Substitutions in an antibody Fv against a Sediminibacterium winged helix-turn-helix transcriptional regulator

Target sequence: MVTTNFNSRFIDNPLNCPVTRAMSIIGGKWKPIILNCIGDKQIRFGKLNQIIPSISNKVLSSELKEMENFGLIKRVEYTEMPPRVEYSLTTAGKTLLPILHELASWGNTNTAKKIIKEFA

Starting Fv, with each chain numbered sequentially: VH: EVQLVESGGGLIQPGGSLRLSCSASEFEIRYYWMTWVRQAPGKGLEWVSIIRGLGGTFYADSVKGRFSISRDDSRNTLYLQMNSLRAEDTAVYYCARVGFLFFSARGNFLIDIWGQGTMVTVSS VL: QSALTQPPSASGSPGQSVTISCTGTRSYNIEDIYVSWYQQHPGKAPKLIISEDNKRPSGVPARFSGSKSGNRASLTVSGLQTEDEADYYCSSYDNSLRRFVFGTGTKVTVL

This is the structural model for those sequences.
Amino acid sequence: MVTTNFNSRFIDNPLNCPVTRAMSIIGGKWKPIILNCIGDKQIRFGKLNQIIPSISNKVLSSELKEMENFGLIKRVEYTEMPPRVEYSLTTAGKTLLPILHELASWGNTNTAKKIIKEFA
Amino acid sequence: EVQLVESGGGLIQPGGSLRLSCSASEFEIRYYWMTWVRQAPGKGLEWVSIIRGLGGTFYADSVKGRFSISRDDSRNTLYLQMNSLRAEDTAVYYCARVGFLFFSARGNFLIDIWGQGTMVTVSS
Amino acid sequence: QSALTQPPSASGSPGQSVTISCTGTRSYNIEDIYVSWYQQHPGKAPKLIISEDNKRPSGVPARFSGSKSGNRASLTVSGLQTEDEADYYCSSYDNSLRRFVFGTGTKVTVL
Repeated sequence: MVTTNFNSRFIDNPLNCPVTRAMSIIGGKWKPIILNCIGDKQIRFGKLNQIIPSISNKVLSSELKEMENFGLIKRVEYTEMPPRVEYSLTTAGKTLLPILHELASWGNTNTAKKIIKEFA
Repeated sequence: EVQLVESGGGLIQPGGSLRLSCSASEFEIRYYWMTWVRQAPGKGLEWVSIIRGLGGTFYADSVKGRFSISRDDSRNTLYLQMNSLRAEDTAVYYCARVGFLFFSARGNFLIDIWGQGTMVTVSS
Repeated sequence: QSALTQPPSASGSPGQSVTISCTGTRSYNIEDIYVSWYQQHPGKAPKLIISEDNKRPSGVPARFSGSKSGNRASLTVSGLQTEDEADYYCSSYDNSLRRFVFGTGTKVTVL
């Protein structure tokens, strides 16, 4: 079925593009890494920092807060002494995993590696 | 504990059909790539098929056109439909989850969770 | 013909070291892709013991180590113990063919 593509003639607002909306949420280097590192787990801040040694505590904290505000992760505080805080993916966060894995597959191509090599 | 449990193996005659099932616990298969790997008696591991998280399916040449990988997200179960079975399909079939490791280097896919396997014997 | 070749066997006495090679081909060069290693005891499922060429997952003893140089990956089992007697497979993911590749396998015997 072919429709007249009248709505695709120009884009007058970038946020009307679904891809642009997705990148506004998960763009940058840390959010995709953090989402994948959490995966199916409930995990403490310290363990995430151990898994991602290149991220500073300050940056990890701000990324987690922003991801929580976006509704991608949930923060659970357990009433222990001292309190234990863990992070896990929400349903929304989990739906991103297969998408990120497809992006990772493309990122592993020789084409993508060559591009990074030329501009790194 | 994250687990995969295969079932549906057994003895079948050449030309027959069999459907393997793989139940996942403690994670939802809909968010991961899943794969089947087989091992003929006394032989090495052989990749069979993969289903990606967004639904793309791929097969080893030796099974293409005869085997079909699928999943039922509501039952959290992976399937391998095996048709036109041959003696060379005799093997233990492992269900497995594909992991992606994103630490400090190039991305890589590997198998992070294996099931215990189910035996398929194709013999008259 | 597997694209990853391993020696069919290796052996050592308890406390010694065993090194297993995994070599790619010219057409399937592993220098720039990660290699994983799996241990399989008789009648059991494989278990991931090395990821990303040289990383140990939680719970894997420190006596297991991996390395890679050029088109050749290696698994070393130091301080060999009787429970290390198993089959060992290297593996990588072929992104262009969208499939896993397994090495030919190595049976390690503890003498």

The structures here are computed rather than measured, so read every effect on binding as a prediction.

1. The heavy-chain arginine 52 to tyrosine variant is predicted to engage the target far less strongly than the starting design. Arg52, in CDR-H2, forms a salt bridge with target Glu102, which a neutral ring cannot reproduce. The variant has no reliable placement on the target, so the lost charge pair is only a likely explanation. Arg52 stays.

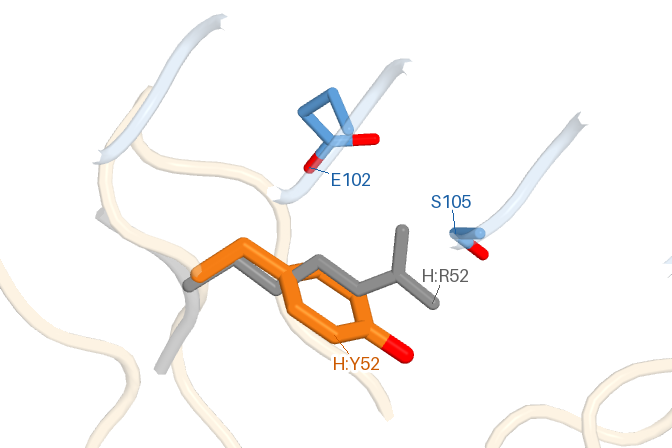
Heavy-chain arginine 52 to tyrosine near target Glu102 and Ser105, with the old side chain gray, the new one orange and target residues blue. Each close-up shows one of several predicted models, with close polar atoms joined by dashes; the text counts only contacts that most of the models share.

2. Judged against the starting design, heavy-chain arginine 30 to tyrosine weakens predicted binding. Arg30, in CDR-H1, only grazes target Pro98, and the tyrosine variant cannot be placed with confidence. So marginal a contact does not explain the decline. The substitution is dropped.

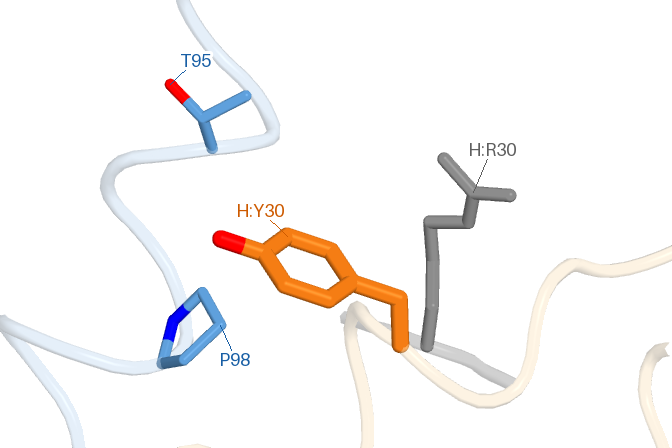
Heavy-chain arginine 30 to tyrosine, with target Thr95 and Pro98.

3. Should heavy-chain tyrosine 32 become threonine, the target is expected to be held more weakly. Tyr32 reaches from CDR-H1 to hydrogen bond with the backbone of target Asp40. Threonine also has a hydroxyl, but probably too short a reach, although the variant's binding geometry is uncertain. The starting design remains the best so far.

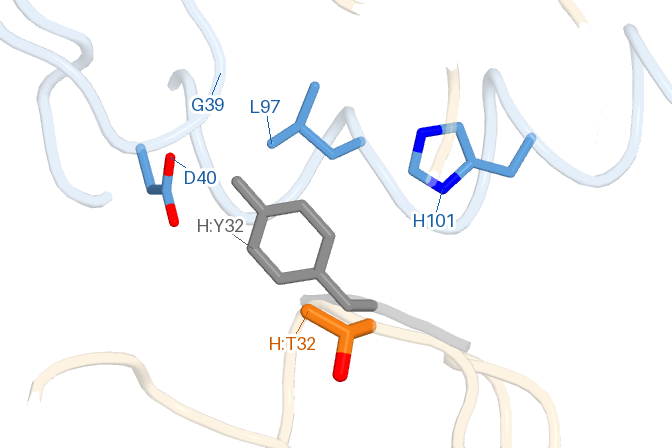
Heavy-chain tyrosine 32 to threonine, with target Gly39, Asp40, Leu97 and His101.

4. With heavy-chain tryptophan 33 to arginine and alanine 105 to glycine, predicted binding goes up. Trp33, in CDR-H1, simply rests against target His101. Arg33 forms a salt bridge with target Glu102 and hydrogen bonds to Ser105 and the His101 backbone, so its long, charged side chain seems suited to this polar stretch of helix.

In CDR-H3, Ala105 has no lasting contact, while Gly105 brushes target Asn108 and Lys113. Light-chain Asn95 loses its hydrogen bond to the target Ser105 side chain. Arginine is the likelier contributor, but neither substitution is tested alone. Both are carried forward.

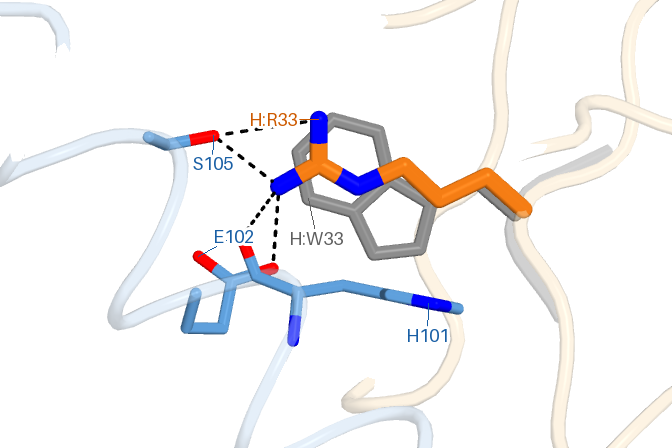
Heavy-chain tryptophan 33 to arginine, with target His101, Glu102 and Ser105.

5. When heavy-chain phenylalanine 103 to glycine is introduced, the modeled complex is much weaker than with the best design so far. This CDR-H3 ring lies against target Cys37 and Ile51 in the starting design, but by now only skims Ile51. That hardly accounts for so large a loss, and the variant has no dependable pose. Glycine may leave the loop too flexible, so Phe103 stays.

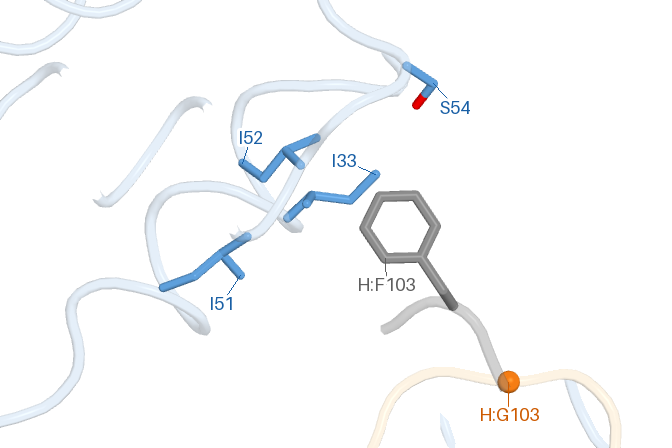
Heavy-chain phenylalanine 103 to glycine, with target Ile33, Ile51, Ile52 and Ser54.

6. The variant combining heavy-chain tyrosine 32 to methionine and arginine 33 to valine is predicted to engage the target far less strongly than the best design so far. Methionine lacks the hydroxyl that reaches the target Asp40 backbone, and valine cannot replace arginine's polar bonds to target His101, Glu102 and Ser105. Either loss could matter, and no trustworthy pose emerges. Neither substitution is kept.

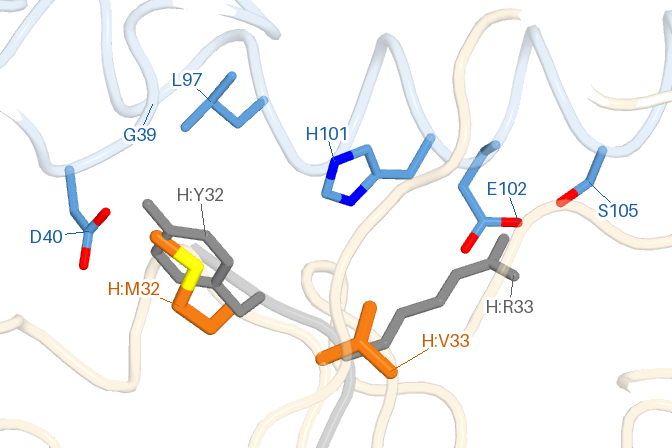
Heavy-chain tyrosine 32 to methionine and arginine 33 to valine, with target Asp40, His101, Glu102 and Ser105 among the residues shown.

7. Judged against the best design so far, light-chain asparagine 95 to aspartate improves predicted binding. Asn95, in CDR-L3, sits against target Ser105 and Asn108 and hydrogen bonds to the Ser105 backbone. Asp95 keeps that snug fit but bonds to both side chains instead, plausibly because a carboxylate is a strong acceptor for hydroxyl and amide donors.

Elsewhere, heavy-chain Phe102 gains contact with target Cys37 and heavy-chain Phe109 with target Ala104, while heavy-chain Leu54 loses touch with target Glu102. Asp95 is carried forward.

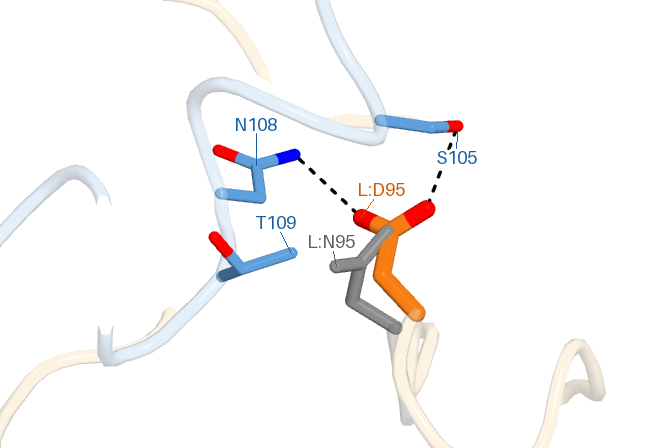
Light-chain asparagine 95 to aspartate, with target Ser105, Asn108 and Thr109.

8. Should heavy-chain tyrosine 31 become asparagine, the target is expected to be held much more weakly. The CDR-H1 ring covers target Lys94, Thr95 and Pro98, whereas Asn31 reaches only Lys94. This helix face apparently needs a broad side chain that buries its nonpolar surface. Tyr31 stays.

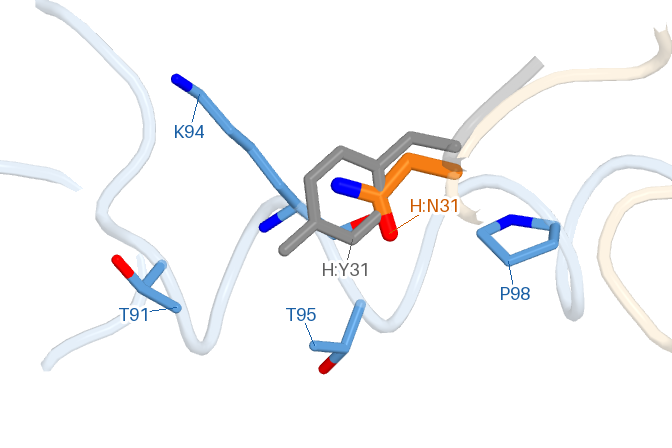
Heavy-chain tyrosine 31 to asparagine, with target Thr91, Lys94, Thr95 and Pro98.

9. With heavy-chain phenylalanine 100 to methionine and light-chain aspartate 95 to alanine, predicted binding goes down sharply. In CDR-H3, Met100 keeps the ring's contacts with target Asn36, His101 and Ala104, and its backbone adds a hydrogen bond to Asn36. Ala95 gives up the bonds and packing at target Ser105 and Asn108, and the heavy-chain contacts gained in design 7 vanish too. That points toward the alanine, but methionine may also fit less well than a rigid ring. Both are dropped.

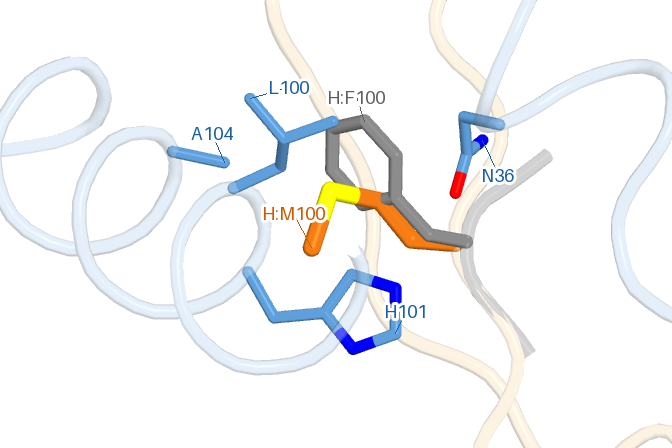
Heavy-chain phenylalanine 100 to methionine, with target Asn36, Leu100, His101 and Ala104.

10. When heavy-chain phenylalanine 27 to tyrosine is introduced, the modeled complex is about as tight as before. Phe27, in CDR-H1, lightly touches target Asp40. Tyr27 sits more fully against it, but the added hydroxyl makes no hydrogen bond to the target, which may be why little changes. The best design so far keeps Phe27.

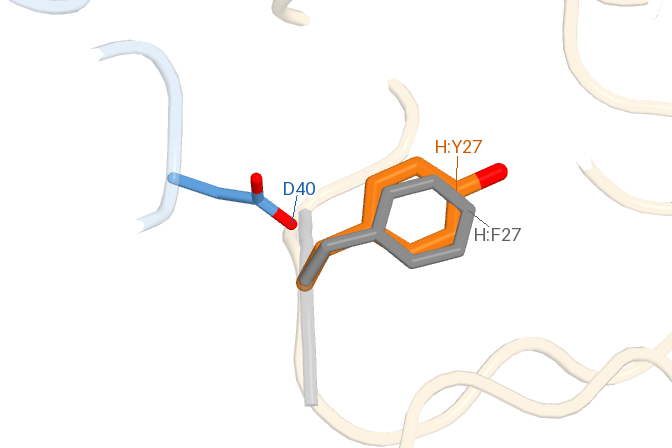
Heavy-chain phenylalanine 27 to tyrosine, with target Asp40.

11. The variant with heavy-chain tyrosine 31 to glutamate, arginine 97 to lysine and glycine 105 to phenylalanine is predicted to engage the target far less strongly than the best design so far. Glu31 retains contact with target Lys94, loses Thr95 and Pro98, and brings a negative charge close to Asp40. In CDR-H3, the shorter Lys97 fails to keep arginine's salt bridge with that same aspartate, and position 105 merely swaps a glancing contact with target Ile33 for one with Lys113.

Heavy-chain Tyr32 moves its hydrogen bond from the target Asp40 backbone to the side chain and settles against Asp40 and His101. Lost packing and poorer charge matching are both plausible causes, and none of the substitutions is kept.

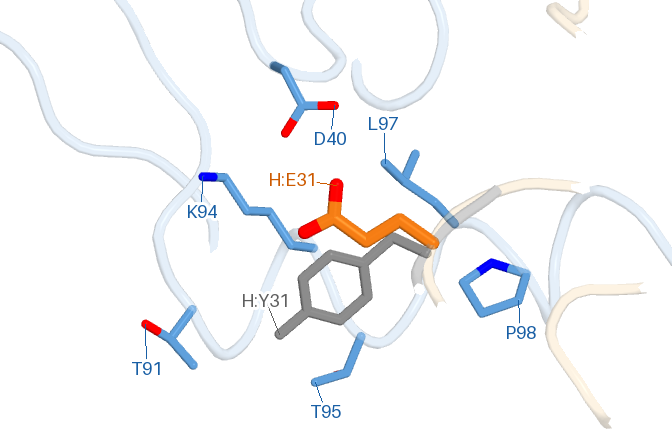
Heavy-chain tyrosine 31 to glutamate, with target Asp40, Lys94, Thr95 and Pro98 among the residues shown.

12. Judged against the best design so far, heavy-chain arginine 33 to lysine weakens predicted binding. Lysine preserves the salt bridge with target Glu102, and light-chain Arg98 gains one there too. However, the contact with target His101 and the hydrogen bonds to its backbone and to Ser105 disappear. Charge alone seems insufficient where arginine's flat guanidinium can serve several partners at once. Arg33 stays.

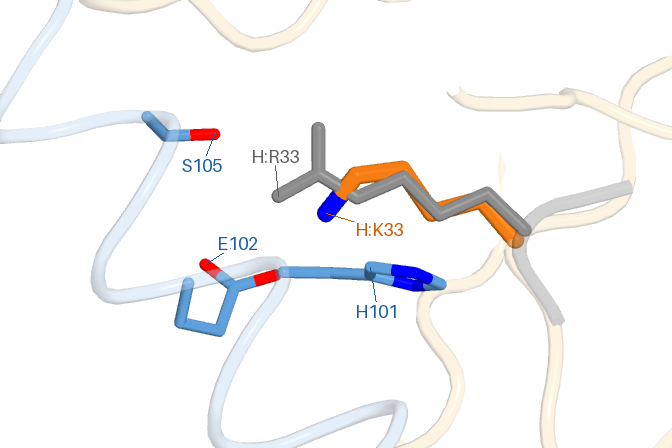
Heavy-chain arginine 33 to lysine, with target His101, Glu102 and Ser105.

13. Should heavy-chain glutamate 28 to aspartate, arginine 52 to tyrosine and glycine 105 to proline be adopted together, the target is expected to be held much more weakly. At this stage Glu28 only grazes target Lys94, and Gly105 target Ile33, while Arg52 still pairs with target Glu102. The variant cannot be placed reliably. Tyr52 alone is very costly in design 1, so this says little about the shorter acid or the stiffer proline. All are dropped.

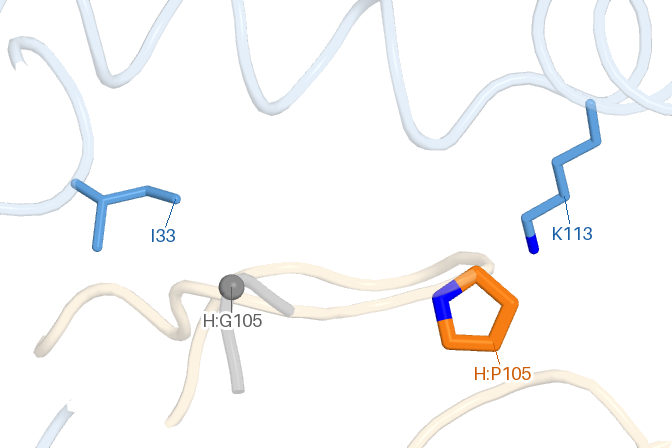
Heavy-chain glycine 105 to proline in superimposed models, with target Ile33 and Lys113.

14. With heavy-chain phenylalanine 102 to valine, predicted binding goes up. The CDR-H3 ring lies against target Ile33, Asn36 and Cys37, whereas valine makes no persistent contact. Instead, neighboring heavy-chain Leu101 takes up Ile33 and Asn36. The smaller side chain may let the loop settle with leucine on this partly hydrophobic patch, an indirect benefit. Val102 is carried forward.

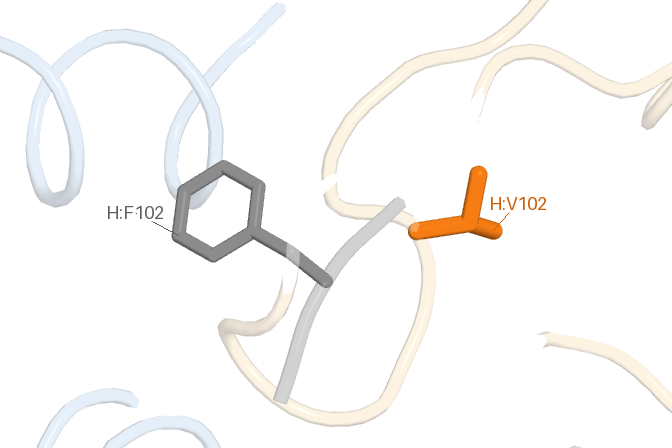
Heavy-chain phenylalanine 102 to valine in superimposed models, with no target residue near enough to draw.

15. When heavy-chain tyrosine 31 to phenylalanine and leucine 54 to alanine are introduced, the modeled complex is weaker. Phe31 keeps tyrosine's current contacts with target Lys94 and Thr95. In CDR-H2, Leu54 covers target Pro98, Ile99 and Glu102, but alanine only just reaches Glu102.

Heavy-chain Phe27 also loses target Asp40, heavy-chain Leu101 loses target Ile33, and heavy-chain Tyr32 shifts its bond from the Asp40 backbone to the side chain. Lost hydrophobic bulk at position 54 is the likelier cause, though it is not isolated. Neither substitution is kept.

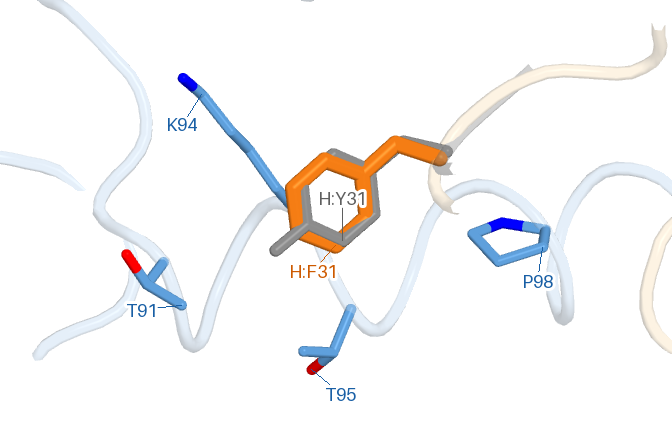
Heavy-chain tyrosine 31 to phenylalanine, with target Thr91, Lys94, Thr95 and Pro98.

16. The variant with heavy-chain arginine 30 to glutamine, heavy-chain asparagine 108 to aspartate and light-chain lysine 55 to tyrosine is predicted to engage the target more strongly than the best design so far. Gln30 skims target Pro98 just as arginine does, and light-chain position 55, in CDR-L2, has no stable contact with either residue. In CDR-H3, Asp108 hydrogen bonds to the target's Asn108, where the asparagine it replaces has no lasting partner.

That loop also gains backbone hydrogen bonds, from heavy-chain Val102 to target Lys41 and from heavy-chain Gly105 to the target Ile51 backbone. Asp108 offers the most direct explanation, but the credit cannot be divided. All three substitutions are kept.

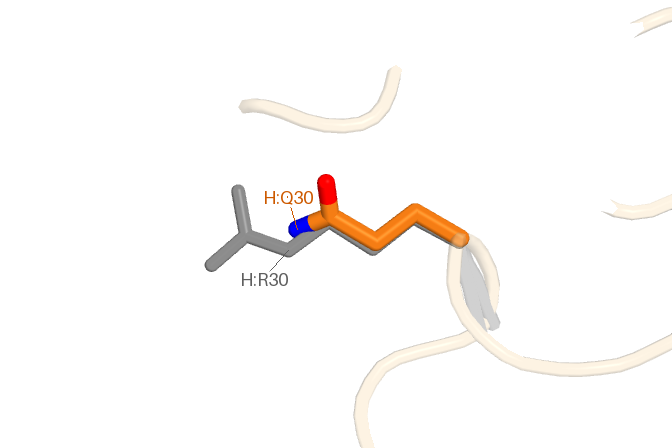
Heavy-chain arginine 30 to glutamine, with no target residue near enough to draw.

Design 16 is the best overall, with a confidently modeled interface and far better predicted binding than the start. It carries heavy-chain Gln30, Arg33, Val102, Gly105 and Asp108, plus light-chain Asp95 and Tyr55.

Final sequence: VH: EVQLVESGGGLIQPGGSLRLSCSASEFEIQYYRMTWVRQAPGKGLEWVSIIRGLGGTFYADSVKGRFSISRDDSRNTLYLQMNSLRAEDTAVYYCARVGFLVFSGRGDFLIDIWGQGTMVTVSS VL: QSALTQPPSASGSPGQSVTISCTGTRSYNIEDIYVSWYQQHPGKAPKLIISEDNYRPSGVPARFSGSKSGNRASLTVSGLQTEDEADYYCSSYDDSLRRFVFGTGTKVTVL

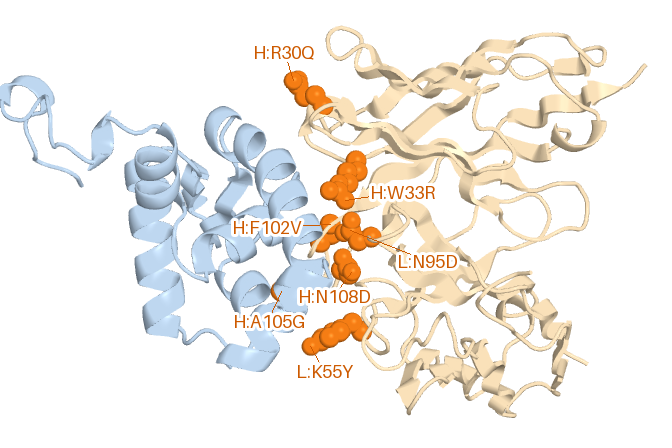
The whole final complex, with the target pale blue, the binder pale orange and side chains that differ from the start as orange spheres.

For this target, the predictions favor matched charges around a packed helix face. Heavy-chain Arg33 and Arg52 pair with target Glu102, heavy-chain Arg97 with target Asp40, and heavy-chain Glu28 with target Lys94. Tyrosine at heavy-chain 32 reaches the target Asp40 backbone, while aspartates at light-chain 95 and heavy-chain 108 supply acceptors around target Ser105 and Asn108.

For packing, the models favor a broad ring at heavy-chain 31 over target Lys94, Thr95 and Pro98, and probably a sizable hydrophobe at heavy-chain 54 over target Pro98 and Ile99. Heavy-chain Phe100 and Phe109 cover target His101 and Ala104, and valine at heavy-chain 102 seems to leave room for Leu101 to meet target Ile33.

In the heavy chain, the predictions argue against tyrosine at 30 or 52, small side chains at 31 or 32, lysine in place of Arg33, and glycine at 103. An acid close to target Asp40 also looks unfavorable, though it is only seen alongside other substitutions.